# Reading the interface of a minibinder for a DUF4154 protein

The starting design was a helical minibinder of 77 residues, set against a DUF4154 domain-containing protein from Verrucomicrobiota, possibly a single domain of it.

Target sequence: MRNGTEIMGKFRKRRAGLWAFRRPRHGLVALLGLLVLARPAFCEDKPSVSRAYQIKAAYLYNFTKFVEWPPQRFPDLSDPIVIGVLGWNGNPFGDELSNLVRGRKVGGRLVVVKNVETPAEAGAVHVLFVSTGLEQRWAKEVQSARSAGVLTVGESEPFFAAGGIITFVLKEDKVLFEINLDASEKAGLKLSAQLLKLAVAVHRKS

Starting binder: EEEEEDEESSEEIRALQEKIDLISSIPDKEERKKQWPLFFKDFKKKYGKKAKEDLQQLITLNGDEDALPYFKKVFSQ

Computed backbone of the complex, before any changes:
């Protein structure tokens, strides 16, 4: 009675631990190593909170390509598109956005990012991102900025309920967004049909 | 160390967005149609499926209706 437990002697992990063989010459070990390492070593399956903010920053940058402000918001042809971030110090979004847009132009205008700390600053930007947790405290100021022609962007249901124009939504690792069309019209903003088509929901007052 | 990984990831997203903007800025629609498959095939060759979902999200918001169909074709095999 011989139990050939050769099967139980397989070194699944110990062989992968040999650092000197991390660069296999012809792909067999690399292919197996890629399979094994891809599962635990790659966080691409599930983005971190910081990764989600990197994608949101890219979305907000791209929103500026699809929005037409009233002409009065850009009195000079050289005026930049100003994106204000409310709550910068408590949220990685401001740093991610600043890094993404550094040196970029949209429609010939430089895109710049500013920390917003006062109500006057909130009304002076073209886009205002409202960090989670500030929706109630700043509700009147955000609504006033919207009325002045500011594109308001947030990431929470309270922000949407307060009349925010664009709200990010996370579903199953993906960054999506909803649009309050009534709020955008009250802001005097024209959102392109292309942007509206990409939203997962477009809300109208009736 | 986590901050370094986030900074490298941020530069990756920035680089992808730059390439997308370059192709999107080409005035000629037929030239854009040629460039999208080349970009996606080159990306797939260099990175395989790494960052594929990030690229898809960036392409979705690009607004060039030709980009996403080519992306799906290249990554469907």

The binder's first helix ran along the target from Ser50 and Gln54 to Lys65 and Arg104, making largely polar contacts. Its third helix and the following loop lay against the target's Ile55, Tyr59 and Leu198.

None of these binders was made or assayed, so all structures and outcomes are computed. Each variant was built from, and compared with, the best design so far, called the reference. Changes always refer to binder residues.

## 1. Leu61→Gln

Leu61→Gln was predicted to impair binding severely. The leucine, in the loop after the third helix, had nestled against the target's Tyr59, Asn62, Phe63, Phe177 and Leu198. With glutamine, no reliable pose emerged, probably because a polar amide is costly to bury among mostly hydrophobic side chains.

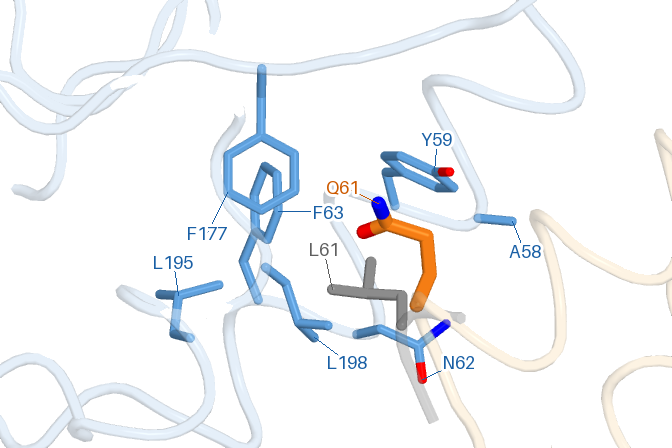
Leu61→Gln overlaid on the reference pose near target Tyr59, Phe63 and Phe177, with the old side chain gray, the new one orange and target residues blue. Here and below, any dashes link polar atoms that lie close in one sampled model; the text follows the consensus of the predictions, so the two can differ.

## 2. Leu61→Gln + Asn62→Tyr + Tyr70→Leu

Leu61→Gln + Asn62→Tyr + Tyr70→Leu underperformed badly in silico. The binder's Asn62 had only grazed target Phe66, and its Tyr70, in the fourth helix, had no lasting target contact. The variant could not be placed with confidence, an outcome Leu61→Gln had already produced alone.

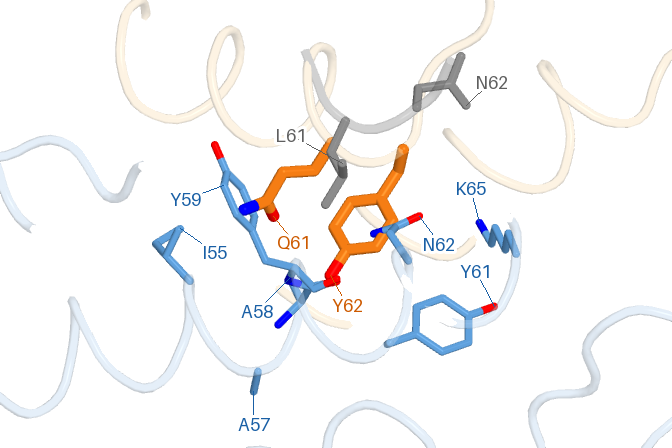
Leu61→Gln and Asn62→Tyr on the reference pose, near target Tyr59, Tyr61 and Lys65.

## 3. Glu53→Ser

Glu53→Ser left predicted binding essentially unchanged. This third-helix glutamate had made no stable contact with the target. The pose shifted and the serine brushed target Lys174, but the starting design remained the reference.

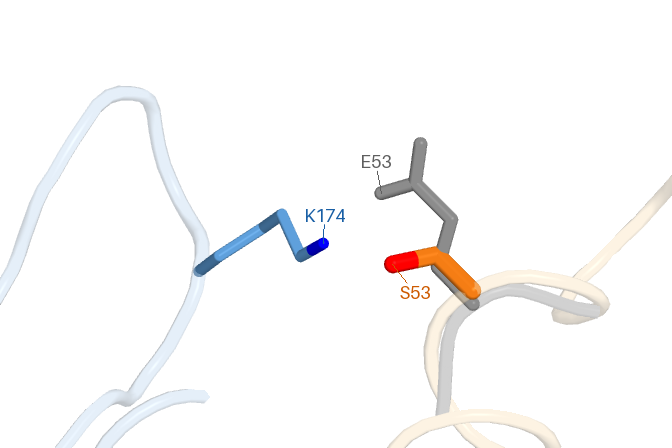
Glu53→Ser beside target Lys174, with the old binder overlaid on the new pose.

## 4. Asn62→Tyr

With Asn62→Tyr alone, the binder was far less likely to bind, by the model, and its pose became uncertain. The asparagine's faint contact with target Phe66 hardly explains this. A bulky ring may have crowded the interface or distorted the loop carrying the binder's Leu61.

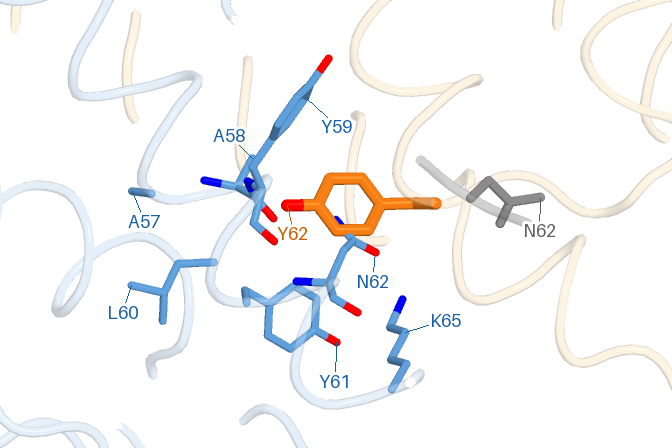
Asn62→Tyr on the reference pose, near target Tyr59, Tyr61 and Lys65.

## 5. Asp21→Ser

Asp21→Ser was expected to give a much weaker binder. From the first helix, the aspartate had formed salt bridges with target Lys65 and Arg104, while hydrogen-bonding to and resting against target Tyr61. No dependable pose was found with serine, which is shorter and uncharged, suggesting that this basic patch needed a carboxylate.

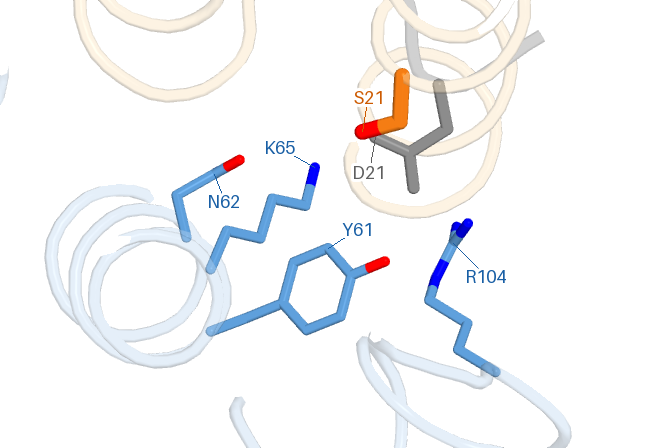
Asp21→Ser on the reference pose, near target Tyr61, Lys65 and Arg104.

## 6. Ser9→Thr + Gln17→Val + Leu61→Gln

Ser9→Thr + Gln17→Val + Leu61→Gln fell far short of the reference in silico and gave no credible pose. Ser9 had hydrogen-bonded to target Arg51 and Gln54. Gln17 had lain against target Tyr61, Leu100 and Arg104 and hydrogen-bonded to target Asn62, which a valine side chain cannot do. Since Leu61→Gln was damaging enough alone, the first-helix changes could not be judged.

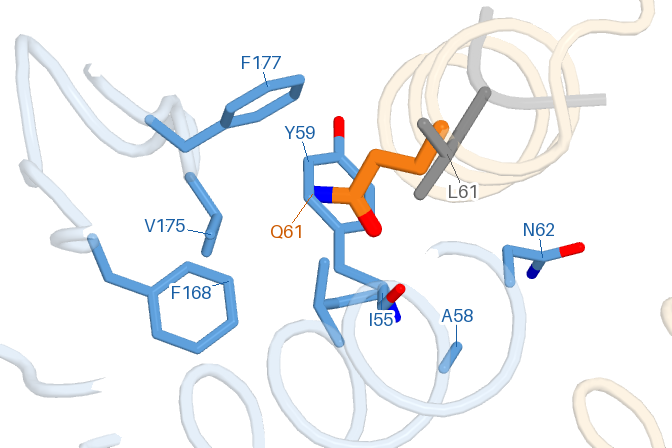
Leu61→Gln on the reference pose, near target Ile55, Tyr59 and Phe177.

## 7. Glu18→Lys + Leu61→Lys

Predicted binding was sharply impaired by Glu18→Lys + Leu61→Lys, and the model could not settle on a pose. Glu18 had sat just within reach of target Arg104, which might repel a lysine. The other lysine brought charge to the leucine's hydrophobic site. Either could have been responsible.

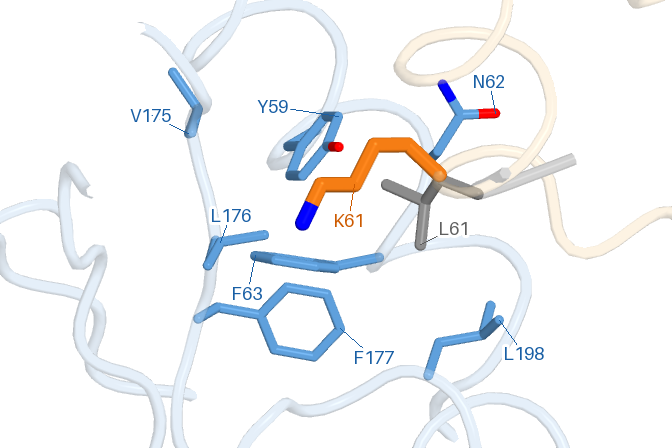
Leu61→Lys on the reference pose, near target Tyr59, Phe63 and Phe177.

## 8. Asp64→Gln

Asp64→Gln underperformed in silico. This loop aspartate had no persistent target contact, and the glutamine merely skimmed target Gln194. As the pose moved, binder Asn62 gained a hydrogen bond to target Lys65, but binder Gln57 lost its packing against target Tyr59, and binder Leu61 came away from target Phe63. The lost packing may have outweighed the new bond.

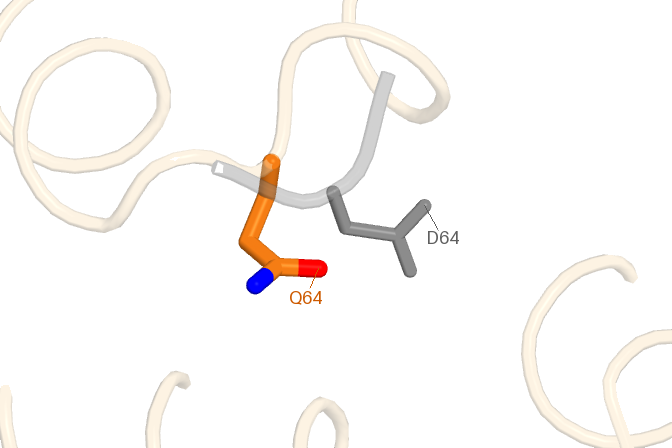
Asp64→Gln with the old binder overlaid on the new pose and no target residue near enough to draw.

## 9. Ser9→Ala + Glu18→Asp

Ser9→Ala + Glu18→Asp was about as likely to bind as the reference, by the model, and was not kept. Position 9 traded hydrogen bonds to target Arg51 and Gln54 for packing against target Ala41, while Asp18 formed a salt bridge with target Arg104. In the shifted pose, binder Ile13 also met target Gln54, and binder Glu53 met target Lys174. Gains and losses may have cancelled.

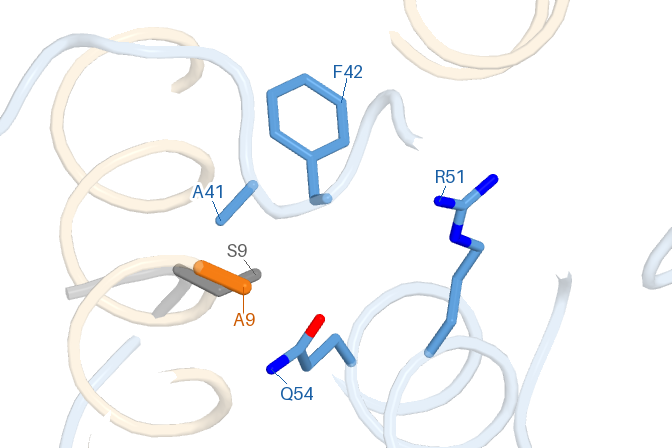
Ser9→Ala near target Ala41, Phe42, Arg51 and Gln54.

## 10. Asp64→Ser

Asp64→Ser was expected to be a weaker binder. Neither side chain held a target contact, yet the pose moved. Binder Asn62 again bonded to target Lys65, while binder Asp54 and Gln57 slipped off target Ile55. Both replacements at position 64 thus cost packing elsewhere, so the aspartate may have helped to shape the loop.

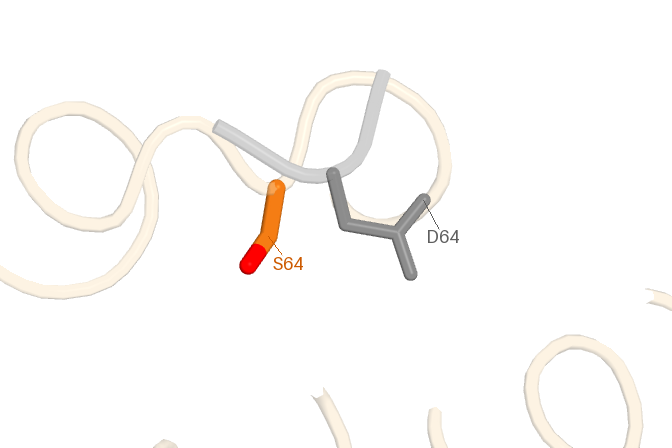
Asp64→Ser with the old binder overlaid on the new pose and no target residue close enough to show.

## 11. Glu7→Arg + Glu53→Ser

Glu7→Arg + Glu53→Ser outperformed the starting design in silico and became the reference. Position 7, in the first helix, made no steady target contact before or after, and Ser53 only brushed target Lys174. The pose adjusted, bringing binder Leu58 against target Ile55 and letting the backbone of binder Asn62 hydrogen-bond to target Gln194. Because Glu53→Ser alone was neutral, Arg7 presumably contributed, alone or with the serine, though no contact of its own shows how.

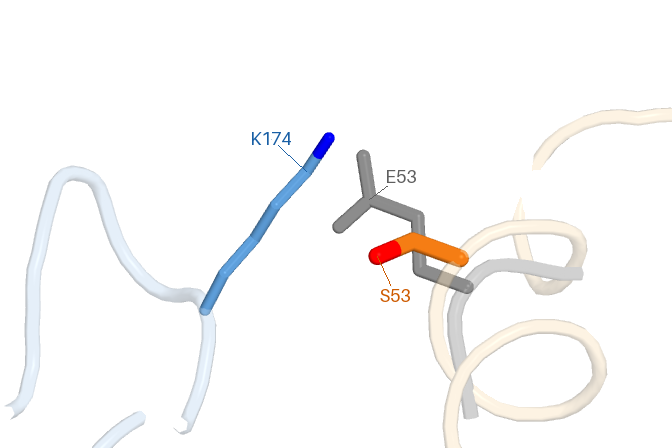
Glu53→Ser next to target Lys174, with the old binder overlaid on the new pose.

## 12. Ile13→Val + Glu18→Leu

Ile13→Val + Glu18→Leu made binding much less likely, by the model, and left no trustworthy pose. In the reference, Ile13 had rested on target Gln54 and Glu18 had grazed target Arg104. Losing an acid beside that arginine was a plausible cause, but the changes were not separated.

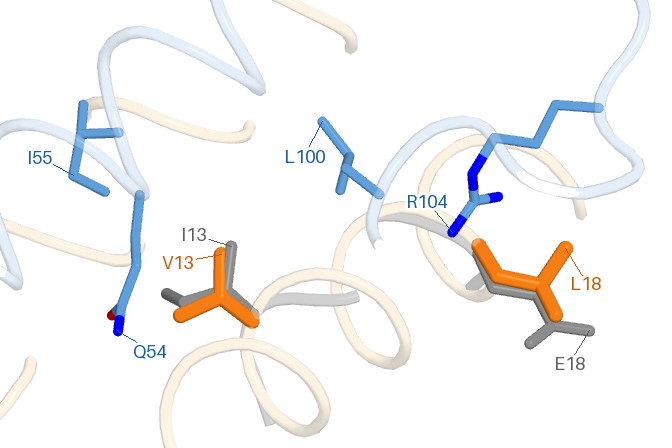
Ile13→Val and Glu18→Leu on the reference pose, near target Gln54, Leu100 and Arg104.

## 13. Asp54→Thr

Asp54→Thr was predicted to improve binding and was carried forward. The third-helix aspartate had formed a salt bridge with target Arg51. Threonine hydrogen-bonded to that arginine and to target Asp45, and packed against target Phe42. Its hydroxyl and methyl groups probably suited these mixed surroundings better than a carboxylate.

The pose also shifted. Binder Asp6 bonded to target Ser50, binder Ser10 switched from target Asn99 to Gln54, and binder Lys50 made a backbone-to-backbone hydrogen bond with target Asp45. The contacts that binder Leu58 and Asn62 had gained in variant 11 disappeared.

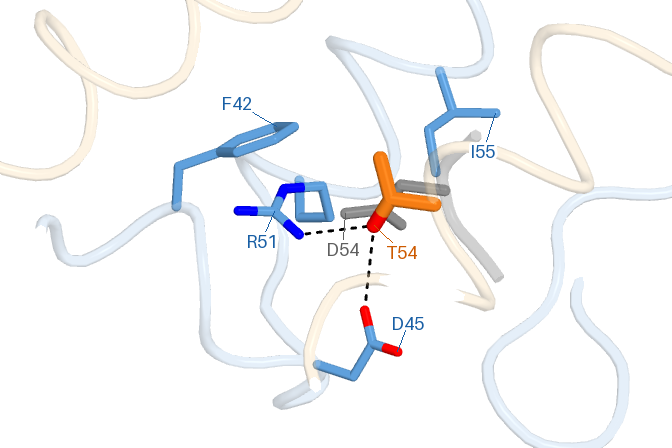
Asp54→Thr among target Phe42, Asp45, Arg51 and Ile55.

## 14. Asp21→Leu + Phe43→Lys + Lys50→Glu

Asp21→Leu + Phe43→Lys + Lys50→Glu was expected to be a far weaker binder, with no convincing pose. It removed the acid facing target Lys65 and Arg104, and the second-helix ring that lay against target Phe42. It also reversed the charge of Lys50, which had touched target Cys43 and sat near the like-charged target Arg39. The result echoed Asp21→Ser, although no single change could be blamed.

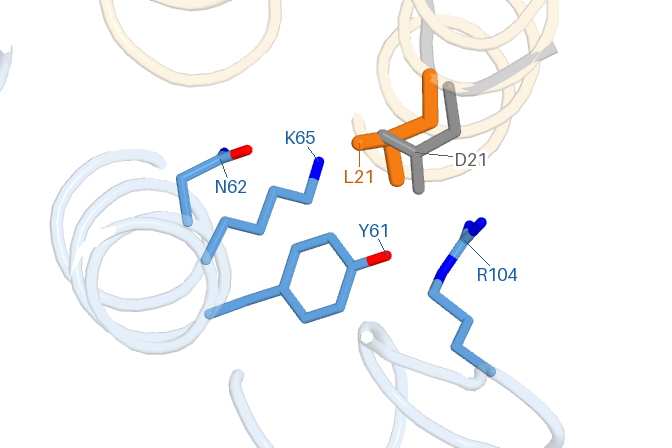
Asp21→Leu on the reference pose, near target Tyr61, Lys65 and Arg104.

## 15. Glu1→Ser + Ile13→Val + Glu18→Asp

Glu1→Ser + Ile13→Val + Glu18→Asp outperformed the reference in silico and replaced it. Position 1 stayed clear of the target, and Val13 kept the isoleucine's packing against target Phe42 and Gln54. Asp18 turned a marginal contact with target Arg104 into a salt bridge. That bridge may have helped, but it also appeared in the neutral variant 9, so the credit belongs to the combination.

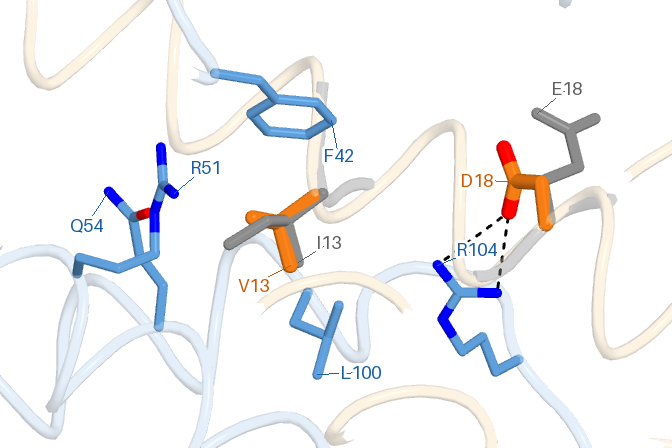
Ile13→Val and Glu18→Asp near target Phe42, Gln54 and Arg104, with the old binder overlaid on the new pose.

## 16. Leu61→Gln

On this reference, Leu61→Gln was again predicted to impair binding severely. The leucine now lay against target Tyr59, Asn62, Phe63, Phe66, Leu195 and Leu198, and glutamine left the pose unresolved. Gains elsewhere apparently could not make up for a polar residue here.

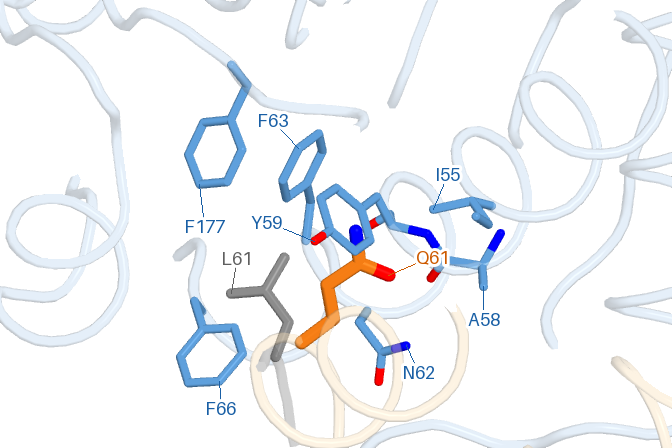
Leu61→Gln on the reference pose, near target Tyr59, Phe63 and Phe66.

## What the target wants from a binder

The best design was variant 15, carrying Glu1→Ser + Glu7→Arg + Ile13→Val + Glu18→Asp + Glu53→Ser + Asp54→Thr. It far outperformed the start in silico, and its interface was modelled with confidence.

Final binder: SEEEEDRESSEEVRALQDKIDLISSIPDKEERKKQWPLFFKDFKKKYGKKAKSTLQQLITLNGDEDALPYFKKVFSQ

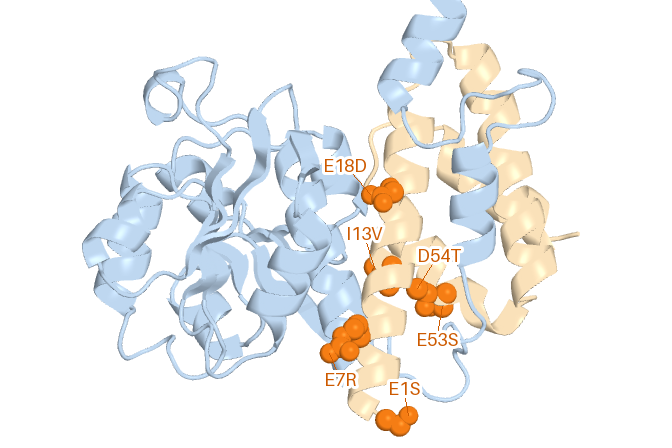
The final complex, with the target pale blue, the binder pale orange and side chains that differ from the start as orange spheres.

The predictions favor leucine at binder position 61, against the hydrophobic patch around target Tyr59 and Phe63, and aspartate at 21, facing target Lys65 and Arg104. They also favor threonine at 54, beside target Arg51, and more tentatively aspartate at 18, paired with target Arg104.

Other contacts were present in the final model but never tested singly. The binder's polar Asp6, Ser9, Ser10, Arg14 and Gln17 supplied hydrogen bonds along the first helix, while its Val13, Leu16, Phe43, Tyr47 and Ala51 gathered around target Phe42.

The predictions argue against polar or charged residues at binder position 61, losing the acid at 21, and tyrosine at 62. They also favor keeping the binder's Asp64, even though it made no steady contact with the target.